# Designing a minibinder for a mixed greasy and charged site on a mycobacterial DUF1851 protein

The target is a DUF1851 domain-containing protein from Mycobacteriaceae, and the site poses a double problem. Part of its surface is nonpolar, built from prolines and aromatic rings that reward close packing. Beside that lie acidic side chains and an arginine, which reward opposite charge and penalize like charge. A small helical binder has to satisfy both at once. Everything here is computed, not measured: a model generated the interfaces, and the binding effects were predicted by scoring them.

Target sequence: MTDYSRLTSSWSYWANLAHFQNVSVSTSCEDCSIRFASSDYSVHLRTEDTWWIIDTVDDRGQRNADAAKFSDYELTEKYLIWTWASLARSAIGAPPLGPGLYSQGFAPAVDAVEIRAGIYELQMGEERAVLVEPYATIFSHLLGKPVIEIEQMVRQGIE

Starting minibinder, 77 residues: MKAIELLVELAAGNADEELWEKFKKKYPPHLEPIIKAVKEGKEAGKDKEELKALVTRYAKLHGLTILLSRADDEIDQ

A model of the two together, with the target as the first chain:
């Protein structure tokens, strides 16, 4: 049984800091394992075969299926925490973290293969991710970091 | 009209001045760098679709995707 407590706490913190409305978390999702919801933006987290798959839903209800895929749950936590924090940092006027990571190009320790235009598969050991640019380049620098380091990173300069 | 399309038109000098001032007042810290990037892209010969893609990439880099989605709602009224 996957323990969603870290992601649930993270969603509550960052979504409220971003001023998202009607923030909630539900495991009563027919088409996903857990939904991190708001009026502004929602994330549906599901599993298919051995992949953890993220679908996003915008404020008009339009679904972007297969927005990101990860070989395991811990990678999924890293991505979601980072991206939620990125949205919240922008909402409060804090410096963005994405441009600095992106400007470095793909991290040397990560194998990156473009599998479709602008979509990369990242691999480091047994860890795999499928992401659209610029998130693929950014995540290559996060992939090898413990979740706790990412949590510390995204809080720099805002608390 | 999508906020991305509005930003491209504003940077090109093609947009309604009244709508531009409304948009600029609401999102001032985010507009200057985006407009600069669009103008540089246009001088480099990028077409309209390439400029929209540039704004989209910028938004993802800077965590602005939801803010721009909210701007779409405001533009649609």
């Amino acid at each position: 049984m996957t323990d969603y407590s870290r992601l649930t706490s993270s969603w509550s913190y960052w979504a409220n800091l971003a001023h998202f409305q009607n923030v909630s978390v539900s495991t009563s999702c027919e088409d996903c394992s857990i939904r991190f919801a708001s009026s502004d933006y929602s994330v549906h987290l599901r599993t298919e075969d051995t992949w953890w798959i993220i679908d996003t839903v915008d404020d008009r209800g339009q679904r972007n299926a297969d927005a990101a895929k990860f070989s395991d749950y811990e990678l999924t936590e890293k991505y979601l925490i980072w991206t939620w924090a990125s949205l919240a940092r922008s909402a409060i006027g804090a410096p963005p973290l994405g441009p600095g990571l992106y400007s470095q190009g793909f991290a040397p320790a990560v194998d990156a293969v473009e599998i479709r235009a602008g979509i990369y598969e990242l691999q480091m050991g047994e860890e795999r991710a499928v992401l659209v640019e610029p998130y693929a380049t950014i995540f290559s620098h996060l992939l090898g970091k413990p979740v706790i380091e990412i949590e510390q990173m995204v809080r720099q300069g805002i608390e | 009209m999508k906020a991305i399309e509005l930003l491209v038109e504003l940077a090109a000098g093609n947009a309604d001045e009244e709508l531009w001032e409304k948009f600029k007042k609401k999102y001032p810290p985010h507009l200057e760098p985006i407009i600069k990037a669009v103008k540089e892209g246009k001088e480099a010969g990028k077409d309209k679709e390439e400029l929209k893609a540039l704004v989209t990439r910028y938004a993802k880099l800077h965590g602005l995707t939801i803010l721009l989605s909210r701007a779409d709602d405001e533009i649609d009224q």

## The starting interface

Two binder helices and the loop between them do most of the work. On helix 3, the binder's Leu61 packs against the target's Tyr102 and Pro134, Lys60 lies on Pro134 and Tyr135, His62 meets Pro99, and Arg57 hydrogen-bonds to Tyr102. In the loop, the backbone of Gly63 hydrogen-bonds to the target's Ser90. On helix 4, Ile66 sits among the target's Phe20, Tyr41 and Leu87. Arg70 pairs with the target's Asp40, while the binder's Asp73 and Asp76 pair with its Arg60.

## Leu61 on the proline patch, Ile66 among the aromatics

The first round makes three mutations to the binder: leucine 61 to alanine, leucine 64 to threonine and aspartate 72 to glutamate. The variant is less likely to bind, by the model, so the starting design remains the running best. Ala61 keeps the target's Pro134 but loses Tyr102, probably because its side chain is too short. Position 64 touches Ser90 only lightly before and after. Glu72 gains a salt bridge to the target's Arg60, and His30 a hydrogen bond to the backbone of Ser90, yet neither makes up the deficit.

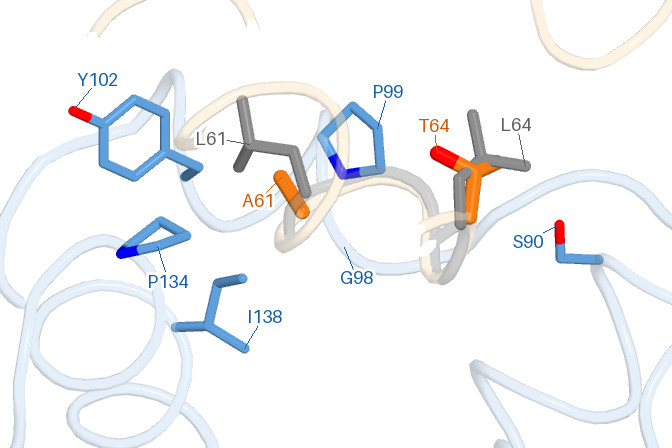
Leucine 61 to alanine and leucine 64 to threonine, with the old side chains in gray, the new ones in orange and the target's Ser90, Gly98, Pro99, Tyr102, Pro134 and Ile138 in blue. Throughout, dashed lines are the polar contacts of just the one model drawn; the discussion ignores those that don't recur across predictions.

The next round pairs isoleucine 66 to leucine with aspartate 73 to glutamate. Predicted affinity is lower, and the running best is unchanged. Leu66 still packs on the target's Phe20, Tyr41 and Leu87, so the contacts show no fault there. Glu73 loses the salt bridge to the target's Arg60 while staying near the like-charged Asp59, and that poorer charge balance may explain the drop.

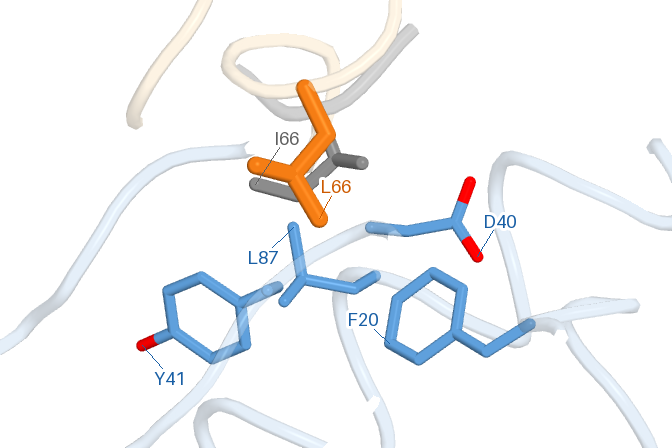
Isoleucine 66 to leucine, beside the target's Phe20, Asp40, Tyr41 and Leu87.

Another round combines arginine 57 to leucine, histidine 62 to leucine and isoleucine 66 to methionine. It is predicted to be neutral, and the starting design is kept. Leu57 gives up the hydrogen bond to the target's Tyr102 and packs on Pro134 instead. Leu62 moves from Pro99 to Pro96, and Met66 holds the same three neighbors as isoleucine. One kind of contact seems to have been traded for another.

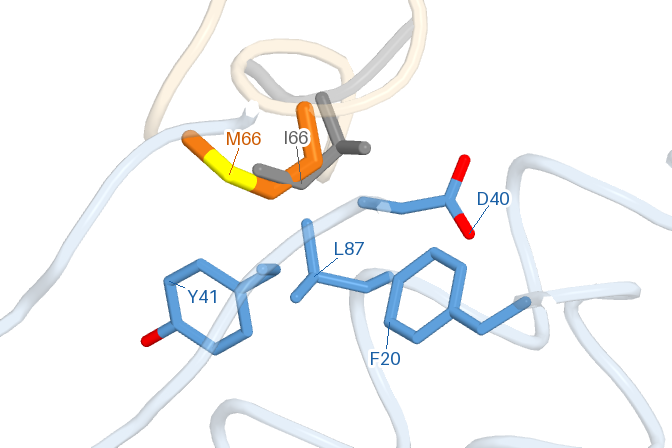
Isoleucine 66 to methionine, with the target's Phe20, Asp40, Tyr41 and Leu87.

Leucine 61 to isoleucine comes together with arginine 70 to glutamate. The pair is much less likely to bind, by the model, and is not carried forward. In the running best, Arg70 pairs with the target's Asp40, packs on Phe20 and hydrogen-bonds to the backbone of Ala18 and His19. The model cannot place the variant reliably, so its new contacts are unknown. Glutamate would put a negative charge near Asp40, a likely source of repulsion, though the part played by Ile61 cannot be separated.

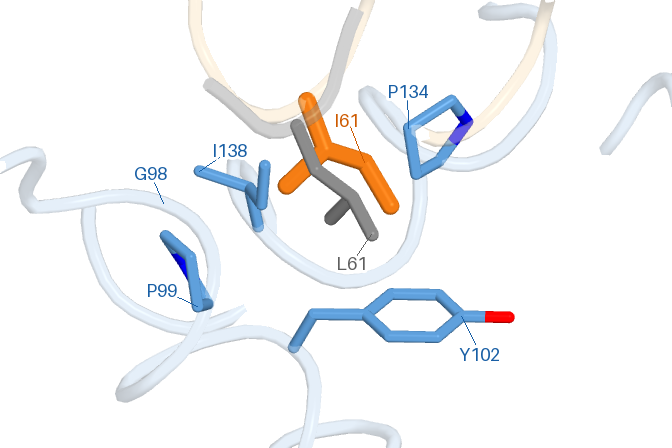
Leucine 61 to isoleucine, laid onto the earlier design's pose near the target's Gly98, Pro99, Tyr102, Pro134 and Ile138.

## Helix 4 between the aromatic pocket and Asp40

Here isoleucine 66 and leucine 67 both become valine. Predicted affinity is higher, and this variant becomes the running best. Val66 keeps the target's Phe20, Tyr41 and Leu87 and also packs on Asp40. A slightly smaller branched side chain may settle better in this pocket. Position 67 has no steady contact with the target in either design, but its share in the gain cannot be ruled out.

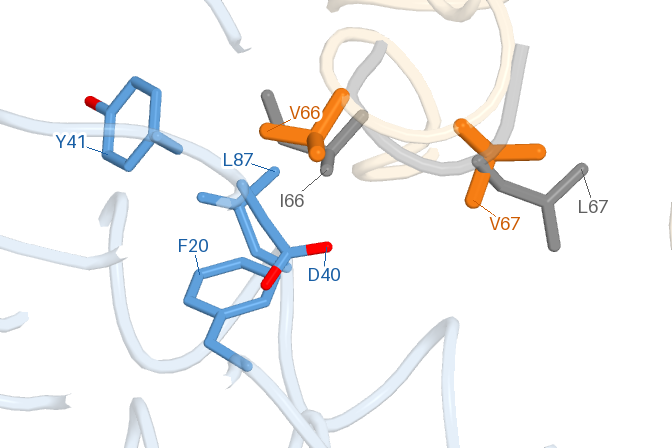
Isoleucine 66 to valine and leucine 67 to valine, with the target's Phe20, Asp40, Tyr41 and Leu87.

From that design, lysine 2 to asparagine is tried with arginine 70 to aspartate. The result is predicted to be strongly deleterious, so the valine design stands. Lys2 made only marginal contact with the target's Asp58 and Gln62, whereas Arg70 held a salt bridge to Asp40. The variant has no dependable pose. Reversing the charge opposite Asp40 is the likelier cause.

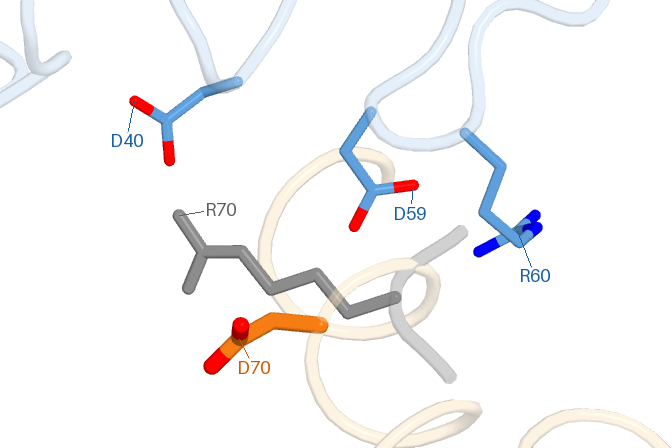
Arginine 70 to aspartate, laid onto the earlier design's pose beside the target's Asp40, Asp59 and Arg60.

Three binder positions change in the following round: arginine 57 to threonine, leucine 61 to glutamate and arginine 70 to isoleucine. The model again rates the variant much less likely to bind, and it is dropped. Leu61 had been packing on the target's Pro99, Tyr102 and Pro134, Arg70 had been paired with Asp40, and Arg57 had made only slight contact. No trustworthy complex emerges. A charged glutamate is probably a poor substitute for leucine on so nonpolar a patch, but the three effects are entangled.

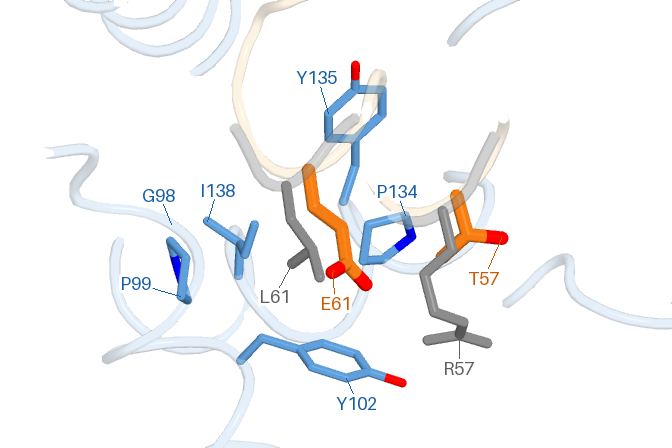
Leucine 61 to glutamate and arginine 57 to threonine, laid onto the earlier design's pose near the target's Gly98, Pro99, Tyr102, Pro134, Tyr135 and Ile138.

## Helix 2 beside Ser90

Attention shifts to helix 2, with proline 28 to glycine and histidine 30 to glutamine. This is predicted to be beneficial, and the variant becomes the running best. The local contacts do not explain it: His30 had a hydrogen bond to the target's Ser90, while Gln30 only grazes Ser90 and Ala91, and position 28 has no steady contact at all. Elsewhere, the binder's Ser69 gains a hydrogen bond to the target's Asp59, and Asp73 comes up against Arg60, though also near the like-charged Asp59.

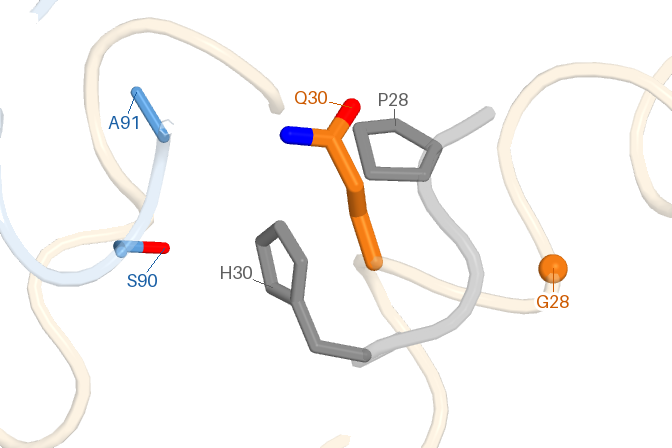
Histidine 30 to glutamine and proline 28 to glycine, with the target's Ser90 and Ala91.

Glutamine 30 to arginine is then combined with aspartate 72 to phenylalanine. Predicted affinity is lower, and the running best keeps its glutamine and aspartate. Arg30 does gain a hydrogen bond to the backbone of the target's Ser90, and the binder's Arg57 regains one to Tyr102. At position 72, however, the backbone hydrogen bond to the target's Arg60 disappears, leaving Phe72 in faint contact. Losing a negative charge near that arginine may be what costs most.

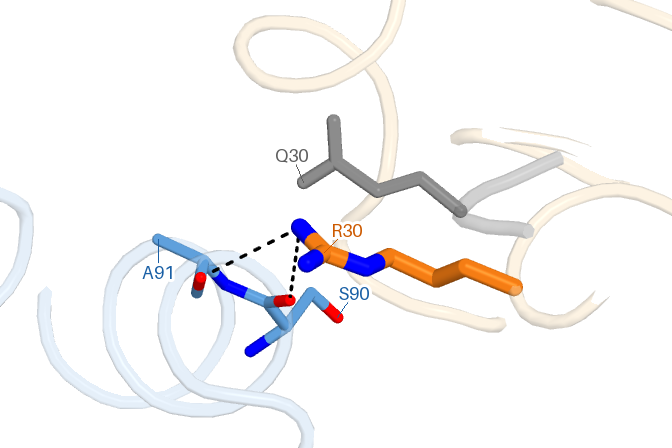
Glutamine 30 to arginine, next to the target's Ser90 and Ala91.

## Helix 3 and the charged edge together

This round sets arginine 57 to aspartate, lysine 60 to alanine and arginine 70 to leucine. It is much less likely to bind, by the model, and is set aside. Arg57 and Lys60 had both been packing on the target's Pro134, with Lys60 also on Tyr135, and Arg70 had been paired with Asp40. With no reliable pose to inspect, the reason stays tentative: uncharged Leu70 cannot answer Asp40.

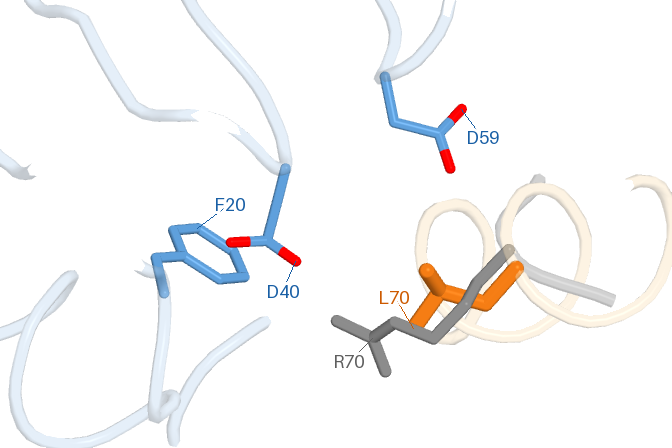
Arginine 70 to leucine, laid onto the earlier design's pose with the target's Phe20, Asp40 and Asp59.

Arginine 57 to tyrosine joins tyrosine 58 to glutamine. The model predicts a neutral effect, so the running best does not change. Tyr57 packs on the target's Tyr102 and Pro134 and hydrogen-bonds to Tyr102, where Arg57 had packed on Pro134 alone. The binder's Leu61 also reaches Gly98, and His62 reaches Pro96. Position 58 has no steady contact either way. Why these added contacts bring no predicted gain is not evident from the interface.

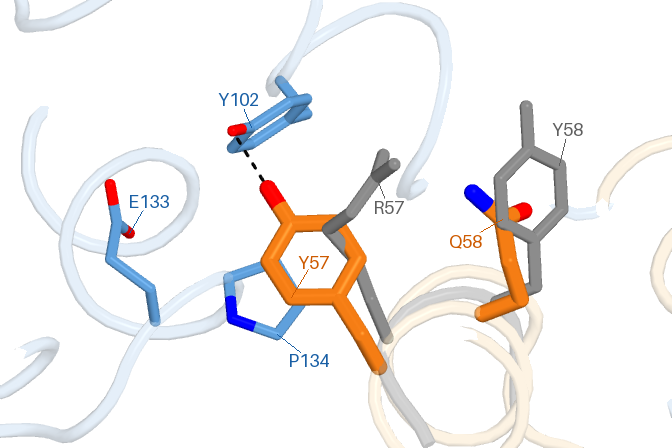
Arginine 57 to tyrosine and tyrosine 58 to glutamine, with the target's Tyr102, Glu133 and Pro134.

Next come leucine 61 to histidine and aspartate 72 to glutamate. The pair is predicted to be strongly deleterious, and neither mutation is kept. Leu61 had packed on the target's Pro99, Tyr102 and Pro134, and the backbone of Asp72 had hydrogen-bonded to Arg60. The variant's pose is too uncertain to read. Histidine is more polar than leucine, which may suit this patch badly.

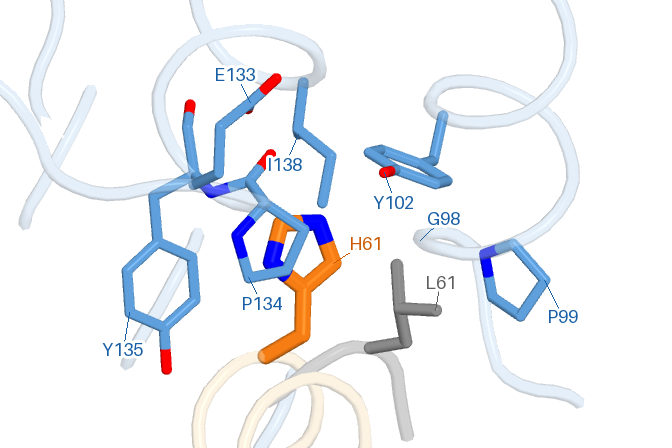
Leucine 61 to histidine, laid onto the earlier design's pose near the target's Gly98, Pro99, Tyr102, Glu133, Pro134, Tyr135 and Ile138.

Leucine 61 to glutamine follows, alongside aspartate 76 to proline. Predicted affinity is much lower, and the running best holds. The leucine's packing on Pro99, Tyr102 and Pro134 is at stake again, as is the salt bridge from the binder's Asp76 to the target's Arg60. Proline has no charge with which to keep that bridge, a plausible part of the loss, but the model offers no firm pose and the two changes cannot be told apart.

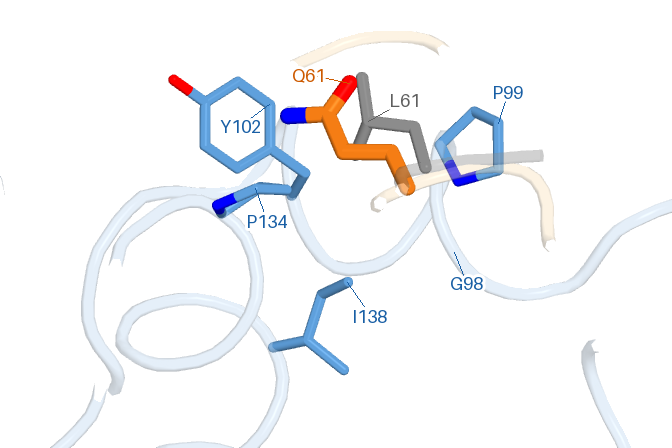
Leucine 61 to glutamine, laid onto the earlier design's pose with the target's Gly98, Pro99, Tyr102, Pro134 and Ile138.

Glutamine 30 to glutamate is paired with leucine 64 to phenylalanine. By the model, this variant is much less likely to bind, and it goes no further. Both original side chains made only light contact, Gln30 with the target's Ser90 and Ala91, Leu64 with Ser90. Such modest contacts do not account for so large a predicted loss, and the variant has no reliable pose that might.

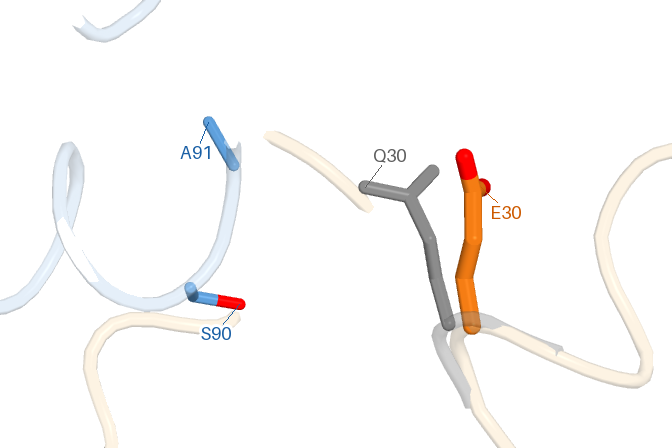
Glutamine 30 to glutamate, laid onto the earlier design's pose beside the target's Ser90 and Ala91.

## Position 57 and the surrounding patch

Three mutations arrive together: asparagine 14 to threonine, proline 29 to lysine and arginine 57 to phenylalanine. Predicted affinity is higher, and all three enter the new running best. Phe57 packs on the target's Tyr102, Glu133 and Pro134, where Arg57 had only Pro134. An uncharged aromatic ring plausibly suits this surface, though the similar Tyr57 was neutral in its own pairing. Positions 14 and 29 have no steady contact, but may still contribute. Nearby, Gln30 gains a hydrogen bond to the backbone of Ser90, Lys60 reaches Val132 and Leu61 reaches Gly98, while Asp73 loses its packing on Arg60.

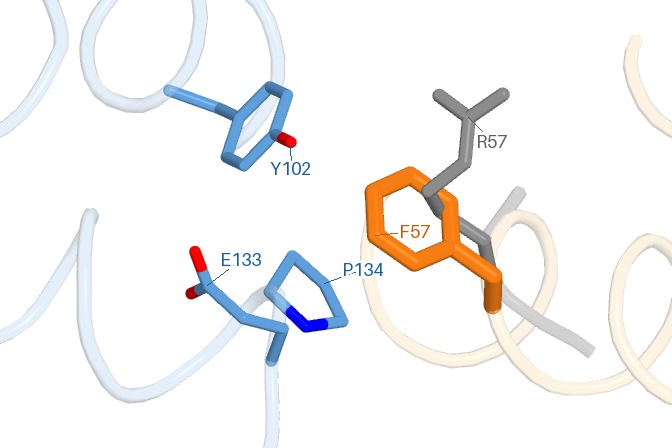
Arginine 57 to phenylalanine, with the target's Tyr102, Glu133 and Pro134.

Lysine 24 to glutamine and histidine 62 to asparagine make up the following round. Together they are predicted to be neutral, and the running best is retained. Lys24 has no steady contact to lose. His62 had packed on the target's Pro99; Asn62 instead spreads light contact over Ser86, Ser90, Pro96 and Pro99. The packing at this position therefore seems to matter little.

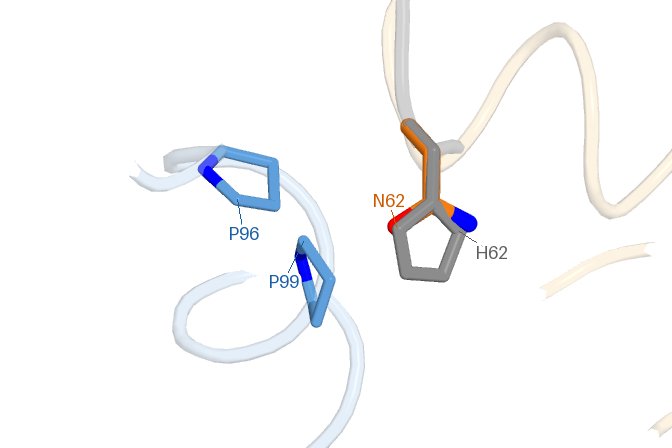
Histidine 62 to asparagine, near the target's Pro96 and Pro99.

Leucine 61 to glycine is tested with leucine 64 to asparagine. The model makes this variant much less likely to bind, and it is discarded. Here the pose can be read. Leu61 had packed on the target's Gly98, Pro99, Tyr102 and Pro134; Gly61 has no side chain to fill that space and makes only weak contact, none of it with Tyr102. Asn64 gains a hydrogen bond to Ser90, but the binder's Lys60 loses Val132 and its Asp76 loses the salt bridge to Arg60.

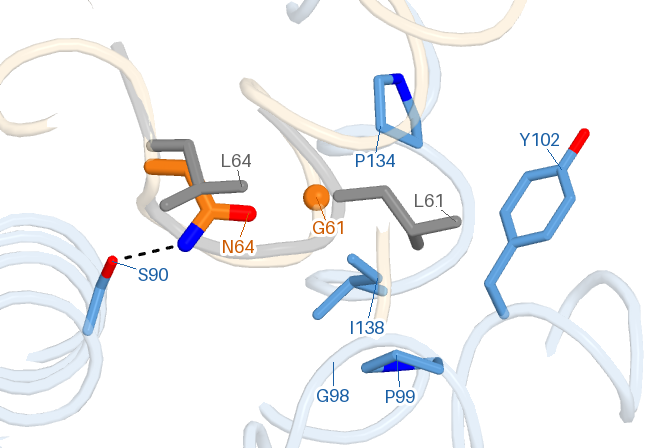
Leucine 61 to glycine and leucine 64 to asparagine, with the target's Ser90, Gly98, Pro99, Tyr102, Pro134 and Ile138.

Leucine 61 to methionine is combined with serine 69 to tyrosine. The effect is predicted to be neutral, and the running best stays in place. Met61 packs on the same four target residues as leucine, which fits its similar size and nonpolar character. Tyr69 packs on the target's Asp58 and Asp59, and the binder's Asp72 gains a salt bridge to Arg60, while Gln30 loses its hydrogen bond to the backbone of Ser90.

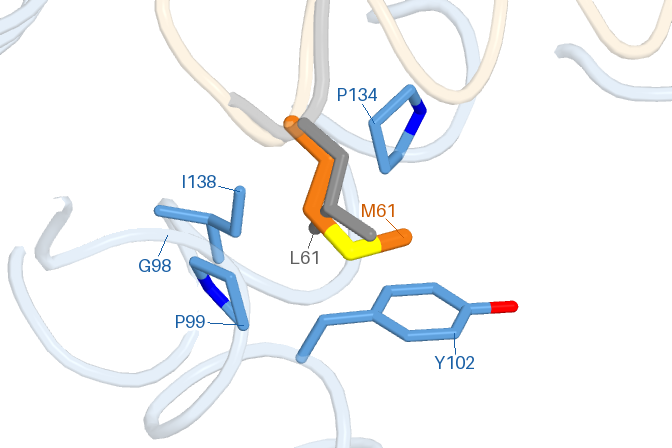
Leucine 61 to methionine, with the target's Gly98, Pro99, Tyr102, Pro134 and Ile138.

## The best design and what this target wants

The overall best is the design that took on Thr14, Lys29 and Phe57, on top of Gly28, Gln30, Val66 and Val67. Its predicted affinity is far higher than that of the starting design, and the model is confident of its interface.

Final sequence: MKAIELLVELAAGTADEELWEKFKKKYGKQLEPIIKAVKEGKEAGKDKEELKALVTFYAKLHGLTVVLSRADDEIDQ

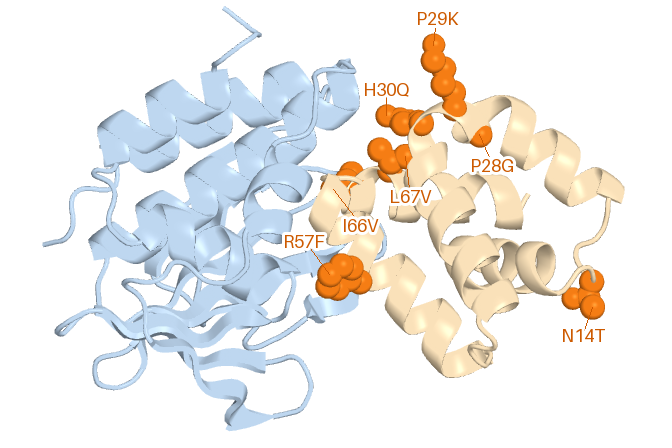
The whole final complex, with the target in pale blue, the binder in pale orange and the side chains that differ from the start shown as orange spheres.

The predictions favor a binder that treats this site as two neighboring surfaces. Against the target's Gly98, Pro99, Tyr102 and Pro134, position 61 wants a full-sized, flexible nonpolar side chain. Leucine serves and methionine is tolerated, while alanine, isoleucine, glycine, histidine, glutamine and glutamate all appear in losing variants, always with other mutations. Position 57, on the same patch, is more forgiving: phenylalanine belongs to the best design, and leucine and tyrosine came out neutral. Position 62 also accepts change.

In the pocket formed by the target's Phe20, Tyr41 and Leu87, position 66 favors a compact nonpolar side chain. Valine is the choice carried forward, though its gain came together with a change at position 67.

On the charged side, arginine at position 70 looks most valuable, facing the target's Asp40. Every replacement tried, whether acidic or nonpolar, accompanied a large predicted loss. Near the target's Arg60, aspartates at 72, 73 and 76 are the safer choice, since no variant that replaced one improved, though none tested such a change alone. Asp59 lies close by, so extra negative charge should be placed with care. Beside Ser90, glutamine at position 30 is favored over arginine or glutamate, with the same caveat about paired mutations. Finally, gains also came in rounds that altered residues without steady target contact, so contacts alone do not tell the whole story.